Biochemist: An aspartate in a loop stands out at this site on an Actinomycetota phospholipase, and we have a nanobody designed against it.

The target: MTPNHHHSTVARPEHVMLDLGPGVGALVLHTGADLHGVEIEISPAGSDAERSHKQVHERPVAGRPLYGAVFDRLPAGEYTLWLDDRPLRRKVAVAGAAVTDISIKEAQQ

The starting nanobody: QVQLVESGGALVQPGGSLRLSCAASGFTISTATLRWYRQAPGKEREWVAGMNVGKGSISYEDSVKGRFTISRDDARNTVYLQMNSLKPEDTAVYYCNVYLGRDYWGQGTQVTVSS

Structure prediction before any mutation:
């Protein structure tokens, strides 16, 4: 248990039952505190209108707050991440049975 | 109820200009994120431009940047897409979209760029 859990509304990765399978993965976008509460969107490559939406939540890790948006149960494939209604990064690969971690710094490159 | 009605689509020659309108009802556009998409035959809808009113930001897909301009008229509750220097690859049905806990779409307006 982390000492600062009392304000988190997002299940932590280690406490979330992720339904991963051979063709189903998840993606975590890591951010700074400046994006706390900001809505991030994801869509399958080639399908810009099929958006899923998740807010950036605070999660305590080793006694310090980290921030991220979690997209689970993603069919394996490539995705576009959206921030402020513009592409943050296209062609983000999500592998089945795995969690893909990407930082906002890496996504912006 | 939430409605979006696109208009202004037409046949135009390459290099021409066209202004699309998206009349909104059932919500106030000044508090929403408004988007334009387009769908060419045999393709999925692709994002073209967006206006995030809460953040004060406007963004465009790379292929239309510098040629298309999104704007709004709050008094008419209407969003516009000014399209300049039109090319044949801009031929598509253009859709207005808003996200208010779910996506709402208009019926679309046809733009055809052809000699």
């Amino acid at each position: 248990m982390t000492p600062n859990h009392h304000h988190s509304t997002v299940a932590r990765p280690e406490h979330v039952m992720l339904d991963l399978g051979p063709g189903v993965g998840a993606l975590v976008l890591h951010t700074g505190a400046d994006l706390h509460g900001v809505e991030i969107e994801i869509s399958p490559a080639g399908s810009d209108a099929e958006r899923s939406h998740k807010q950036v939540h605070e999660r305590p890790v080793a006694g310090r707050p980290l921030y991220g948006a979690v997209f689970d149960r993603l069919p394996a494939g490539e995705y576009t991440l959206w921030l402020d209604d513009r592409p943050l990064r296209r062609k983000v690969a999500v592998a089945g049975a795995a969690v893909t971690d990407i930082s906002i710094k890496e996504a912006q490159q | 109820q939430v409605q979006l009605v696109e208009s202004g689509g037409a046949l135009v020659q390459p290099g021409g200009s066209l202004r699309l309108s998206c009349a909104a009802s059932g919500f106030t556009i000044s508090t929403a994120t408004l988007r334009w998409y387009r769908q060419a035959p045999g393709k999925e809808r692709e994002w073209v431009a967006g206006m995030n009113v809460g953040k004060g930001s406007i963004s465009y897909e790379d292929s239309v940047k510098g040629r298309f301009t999104i704007s709004r008229d709050d008094a008419r509750n209407t969003v516009y897409l000014q399209m300049n220097s039109l090319k044949p690859e801009d031929t598509a049905v253009y859709y207005c979209n808003v996200y208010l806990g779910r996506d709402y779409w208009g019926q679309g307006t046809q733009v055809t760029v052809s000699s």

Numbering runs sequentially along each chain, without an antibody scheme. How do they meet?

Structural biologist: All the structures and binding effects here are computed, and only experiments could confirm them. That aspartate is the target's D85, flanked by D84 and R86, with E39, E41 and H53 on nearby strands. The binder reaches the site with its CDR loops, while its framework residues Y37, R45, W47 and W105 rest on a surface including the target's D48, A49, W82 and P87.

Biochemist: The first candidate is R35K+K55T+Y99N, one change in each CDR. How does it fare?

Structural biologist: It is predicted to bind far more weakly than the start. The binder's R35 forms salt bridges with target E41 and D85, K55 lies against target D84, and Y99 against target H53. The candidate has no reliable pose, and the blame can't be divided.

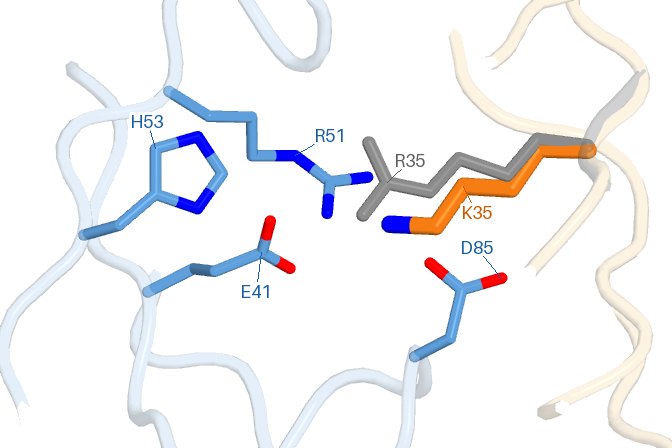
R35K overlaid on the earlier pose near target E41, R51 and D85, with the old side chain gray, the new orange and target residues blue. Here and below, any dashes link polar atoms that lie close in one sampled model; a bond that most other predictions lack is treated as absent in the text.

Biochemist: What about D103E, in CDR3?

Structural biologist: Computed binding goes down sharply, and the pose becomes uncertain. The binder's D103 has no lasting target contact and glutamate keeps its charge, so the contacts don't explain this.

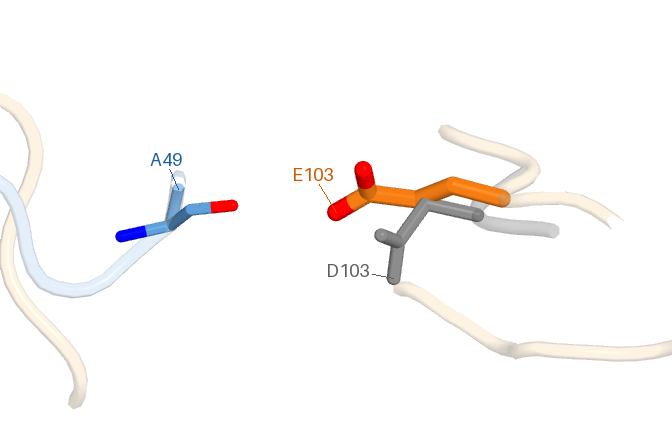
D103E overlaid on the earlier pose near target A49.

Biochemist: And R35P, in CDR1?

Structural biologist: That is predicted to diminish binding greatly, leaving no dependable pose. Proline cannot pair with target E41 and D85 as arginine does, and it may also distort the binder's backbone.

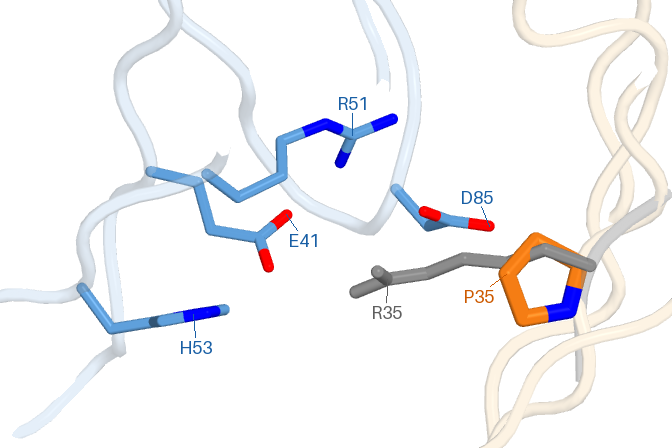
R35P overlaid on the earlier pose near target E41 and D85.

Biochemist: What does R35K+G50D do?

Structural biologist: Predicted affinity falls steeply, with no settled pose. Lysine keeps the charge but lacks arginine's broad hydrogen-bonding tip. The binder's G50, in CDR2, grazes target D85, which could repel an aspartate. Either change might be responsible.

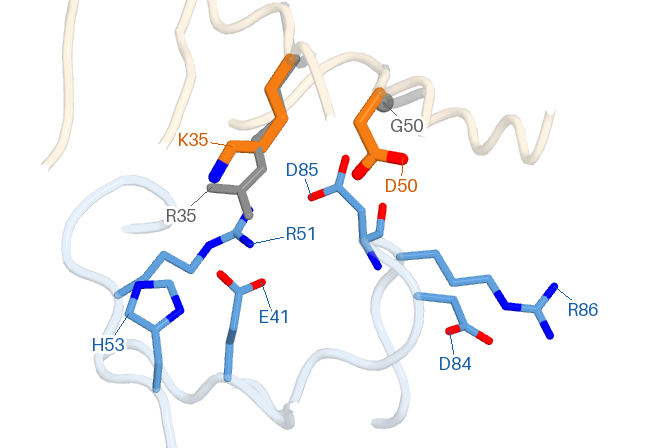
R35K+G50D overlaid on the earlier pose near target E41, D84 and D85.

Biochemist: How about N52P+S57D+Y99R?

Structural biologist: It is expected to be a much weaker binder. The binder's N52 and S57, in CDR2, both brush target D84. Proline removes a hydrogen-bond donor and aspartate brings a like charge, but without a trustworthy pose I can't separate their effects from the arginine's.

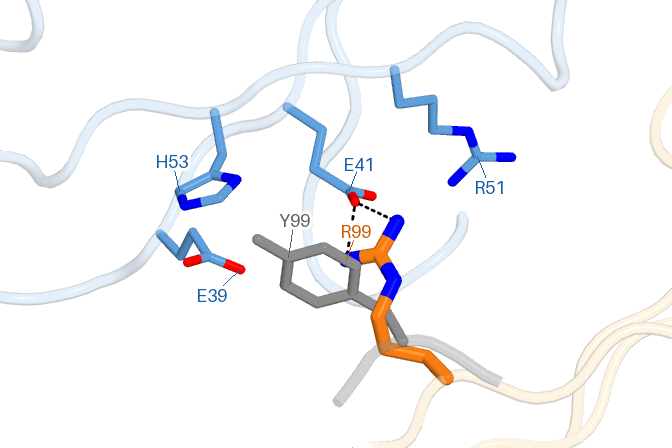
Y99R with target E39, E41 and H53.

Biochemist: Next is S59W+D103E.

Structural biologist: Computed binding drops a long way, and the placement is unresolved. The binder's S59, in CDR2, hydrogen-bonds to the backbone of target D85, which tryptophan might disrupt. But D103E is already a large setback alone, so we learn little about tryptophan.

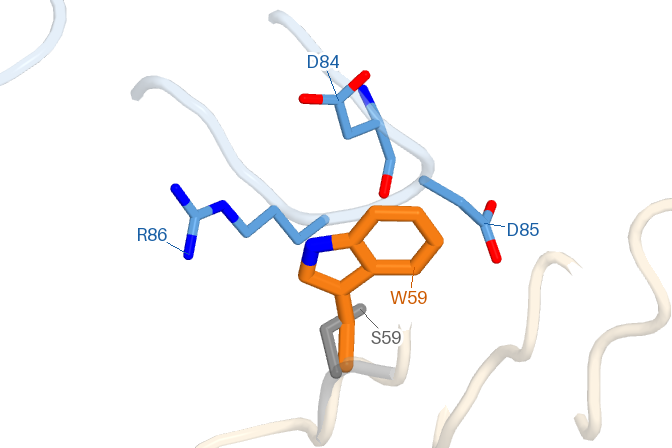
S59W overlaid on the earlier pose near target D84, D85 and R86.

Biochemist: And L34I+S59D+Y99R?

Structural biologist: It is predicted to bind more weakly, again without a convincing pose. The binder's L34 only skims target D85. Aspartate at 59 would put a negative charge by that acidic loop, a plausible but unproven cause.

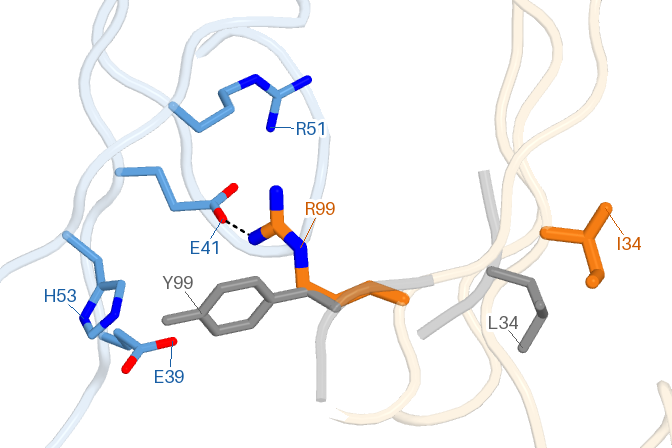
L34I+Y99R with target E39, E41 and H53.

Biochemist: What happens with G50E+Y99N+D103S?

Structural biologist: Predicted affinity falls heavily and no clear pose emerges. Glutamate could crowd and repel target D85, while asparagine removes the ring lying on target H53. These are only suspects, and the start remains the running best.

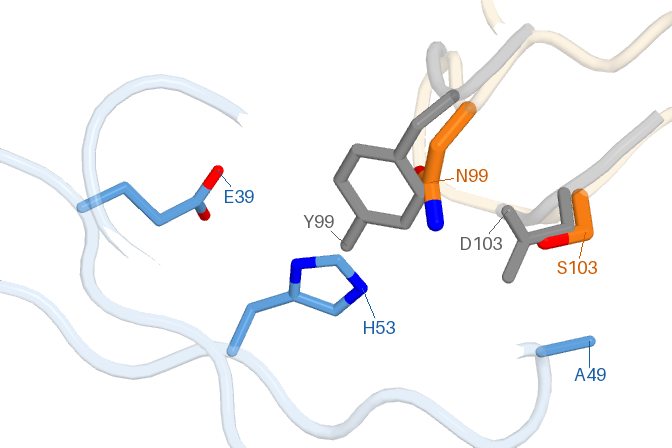
Y99N+D103S overlaid on the earlier pose near target E39, A49 and H53.

Biochemist: What about T33R, in CDR1?

Structural biologist: It is predicted to boost binding, and becomes the running best. Threonine and arginine both sit against target D85, so no new contact accounts for the gain. I infer that a positive charge suits the acidic surroundings.

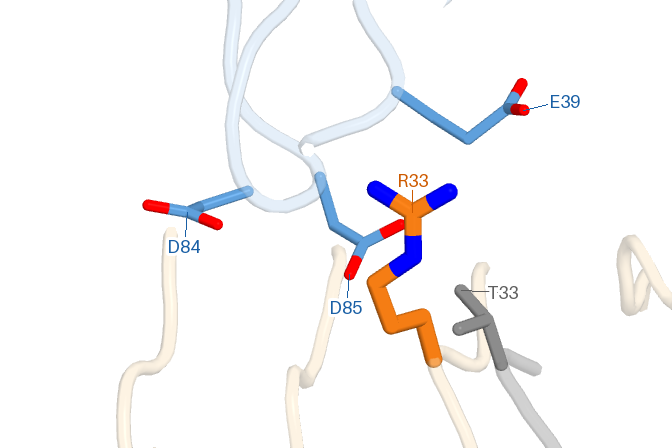
T33R with target E39, D84 and D85.

Biochemist: On that background, R35H+S57R?

Structural biologist: Computed binding goes down markedly, and the pose is in doubt. Histidine is shorter than arginine and mostly neutral, so it probably can't keep the salt bridges to target E41 and D85. The arginine at 57, near target D84, can't be judged separately.

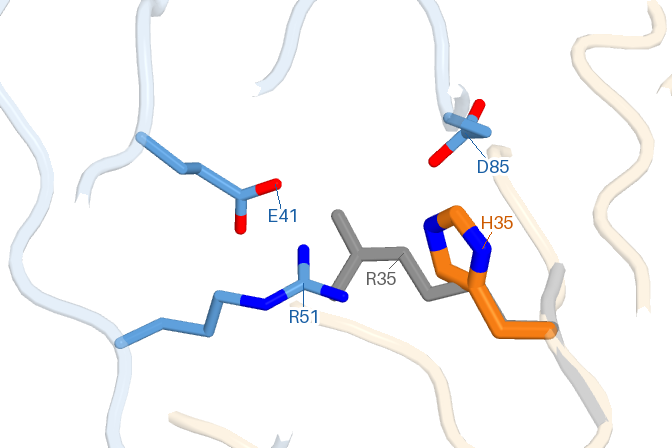
R35H overlaid on the earlier pose near target E41, R51 and D85.

Biochemist: How does K55R+S59N do, both in CDR2?

Structural biologist: It is predicted to bind more tightly, so both changes join the running best. The binder's R55 keeps the salt bridge that lysine makes to target D84 in the T33R design, and also leans on target V38. N59 stays against target R86 and adds a hydrogen bond to the backbone of D84. Meanwhile the binder's R33 trades its packing on target D85 for a salt bridge with E41, and its S57 settles against target D84. The changes may both contribute.

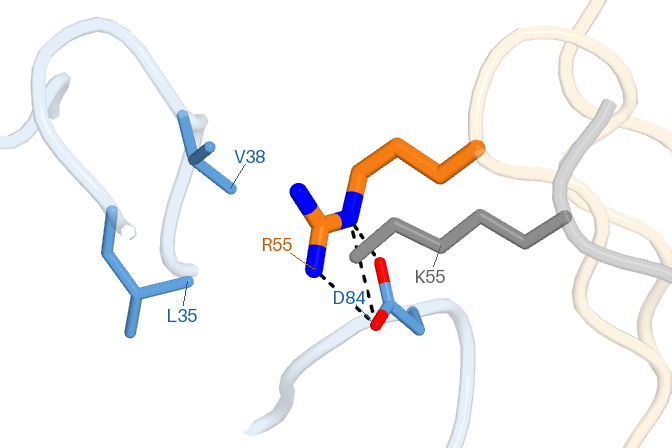
K55R with target L35, V38 and D84.

Biochemist: Then G54K+S57R+Y99R?

Structural biologist: Predicted affinity rises, making this the running best. The binder's R99 still lies on target H53, now hydrogen-bonds to it, and forms salt bridges with E39 and E41, which tyrosine cannot do. R57 rests on target D84 as serine did, and K54 makes no stable contact. The binder's N52 gains a hydrogen bond to target D84, while its W47 leaves target R86. R99 looks the likeliest contributor, though it isn't isolated, and it also appears in losing candidates with other partners.

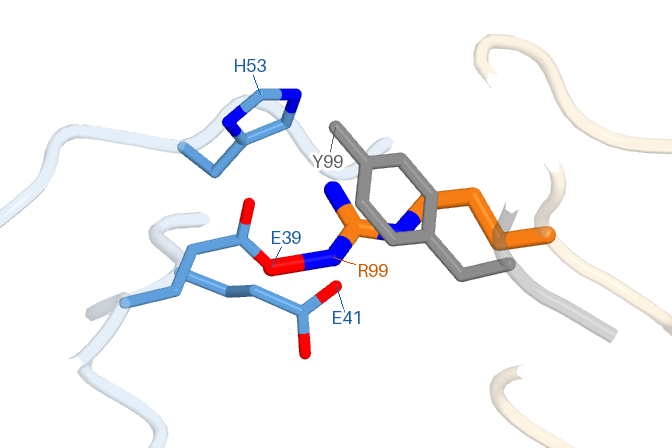
Y99R with target E39, E41 and H53.

Biochemist: What of R35E+N52Y+N59E?

Structural biologist: It is expected to be a far weaker binder, with no credible pose. The charge at binder position 35 is reversed beside target E41 and D85, and the hydrogen bonds from the binder's N52 and N59 to target D84 are put at risk. Repulsion probably plays a part.

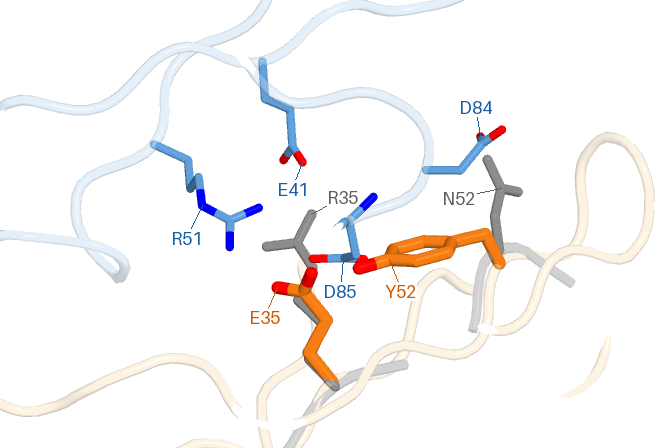
R35E+N52Y overlaid on the earlier pose near target E41, D84 and D85.

Biochemist: R33T+R57S+N59S restores starting residues. What follows?

Structural biologist: Computed binding goes down a great deal. In the running best, the binder's R33 forms salt bridges with target E39, E41 and D85, whereas threonine hardly reaches D85. S57 loses touch with target D84, and S59 hydrogen-bonds to the backbone of D85 instead of D84. The binder's N52 also loses its bond to target D84, and its R55 leaves target V38, suggesting that these contacts support one another.

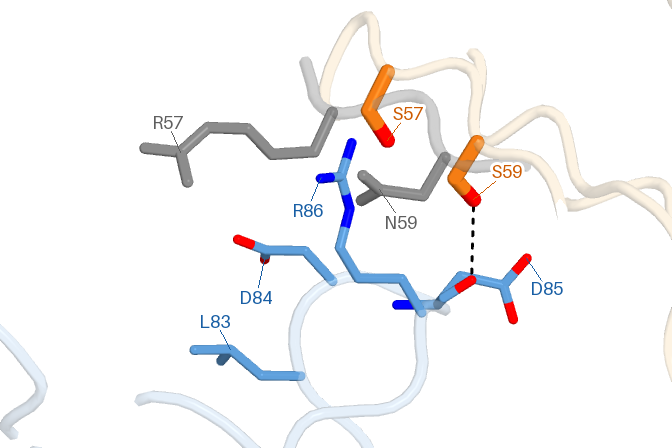
R57S+N59S with target D84, D85 and R86.

Biochemist: And G50R alone?

Structural biologist: It is predicted to diminish binding severely, and the pose can't be trusted. Arginine's charge ought to suit target D85, yet it loses, as did the candidates with acids here. My inference is that there is little room for a side chain.

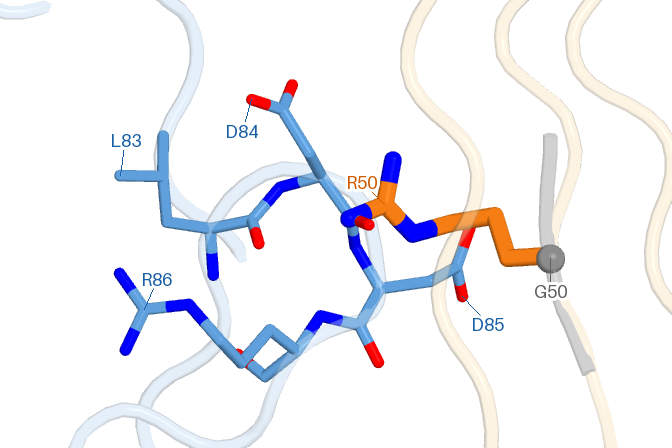
G50R overlaid on the earlier pose near target D84, D85 and R86.

Biochemist: How about R33K+R99Q?

Structural biologist: Predicted affinity falls. The binder's K33 keeps only the salt bridge to target E39, and Q99 merely grazes target E39 and H53. Arginine's forked tip can engage neighboring acids together, which lysine does less readily, and glutamine has no charge. Both losses may matter.

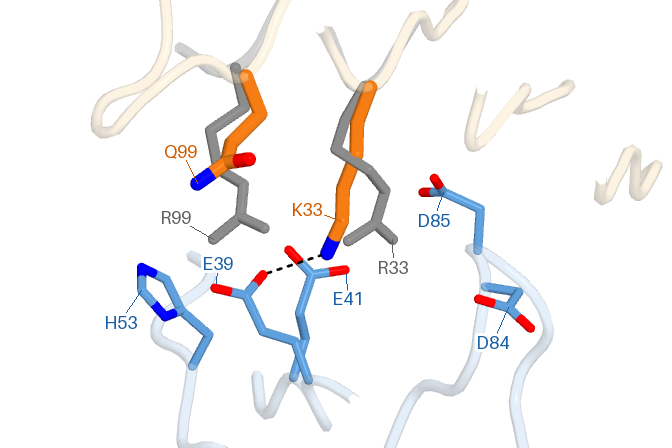
R33K+R99Q with target E39, E41, H53 and D85.

Biochemist: What does I29F do, in CDR1?

Structural biologist: Computed binding stays about the same, and the change isn't kept. Neither side chain makes lasting contact with the target.

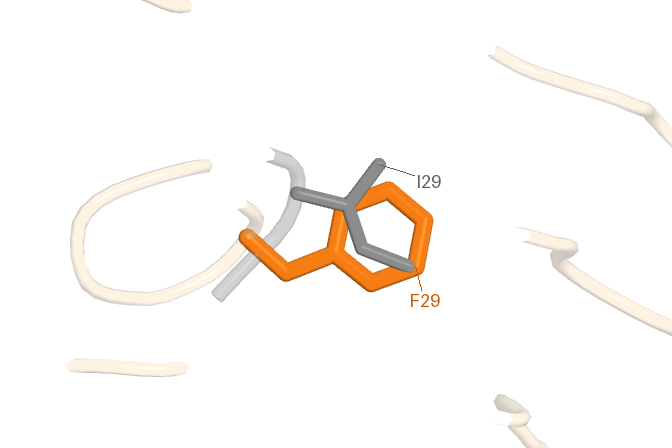
I29F, with no target residue close enough to be drawn.

Biochemist: And R55L?

Structural biologist: It is predicted to bind much more weakly. Leucine gives up the salt bridge to target D84 and, although hydrophobic, the contact with V38 too. The binder's R99 also loses its salt bridge to target E39. This position appears to need both reach and positive charge.

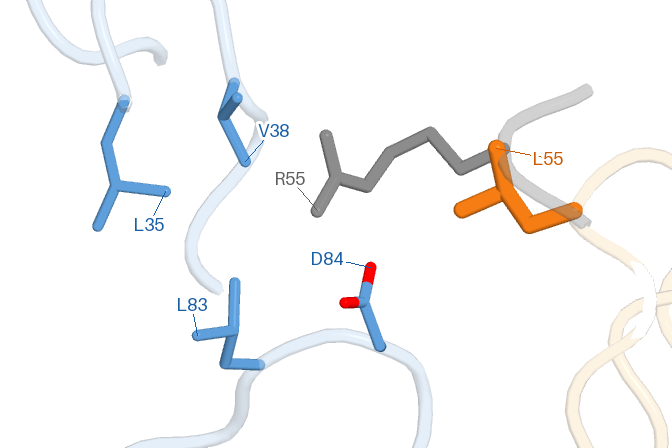
R55L with target V38, L83 and D84.

Biochemist: What about R33V+R57Y+N59W?

Structural biologist: It is expected to be a much weaker binder. The binder's V33 touches target D85 but forms no salt bridges, Y57 leaves target D84, and W59 lies on target R86 without the backbone hydrogen bond. The binder's R99 loses its pairing with target E39. Its E61 gains a salt bridge to target R90 but approaches the like-charged D48. Nonpolar bulk seems a poor substitute for the polar contacts.

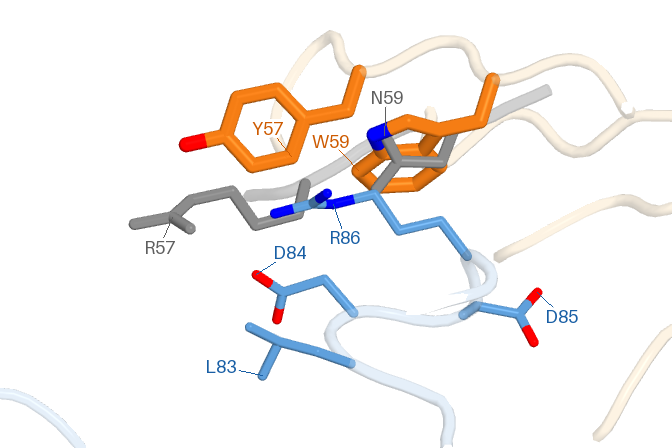
R57Y+N59W with target D84, D85 and R86.

Biochemist: Which design is best overall?

Structural biologist: The one carrying T33R+G54K+K55R+S57R+S59N+Y99R. It is predicted to bind far more tightly than the start, with a confidently modelled interface.

Its sequence: QVQLVESGGALVQPGGSLRLSCAASGFTISTARLRWYRQAPGKEREWVAGMNVKRGRINYEDSVKGRFTISRDDARNTVYLQMNSLKPEDTAVYYCNVRLGRDYWGQGTQVTVSS

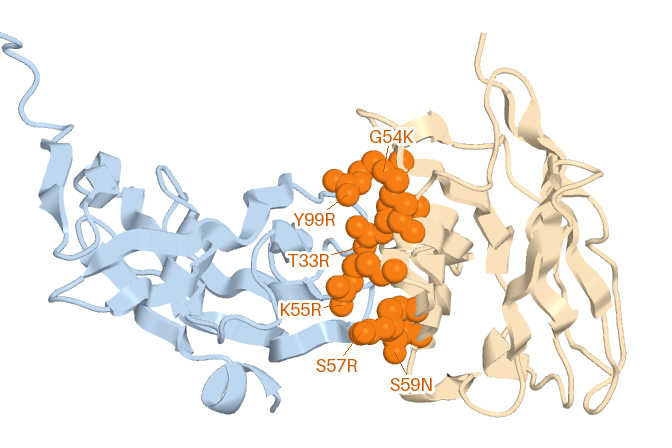
The whole final complex, with the target pale blue, the binder pale orange and side chains that differ from the start as orange spheres.

Biochemist: So what does this target want from a binder?

Structural biologist: The predictions favor arginines at binder positions 33, 35 and 99, facing the target's acidic cluster of E39, E41 and D85. Every candidate replacing R35 loses, even though that arginine sits near the like-charged target R51. Around target D84, they favor the binder's R55 for a salt bridge and N52 and N59 for hydrogen bonds, with less evidence for R57 and K54. The binder's Y37, W47 and W105 supply aromatic packing on the target, though no candidate tests them.

The predictions argue against acids facing these acidic patches, and against trading the arginines for shorter or uncharged residues. They also favor leaving the binder's G50 and D103 alone: even a positive charge fares badly at 50, and a conservative glutamate fares badly at 103.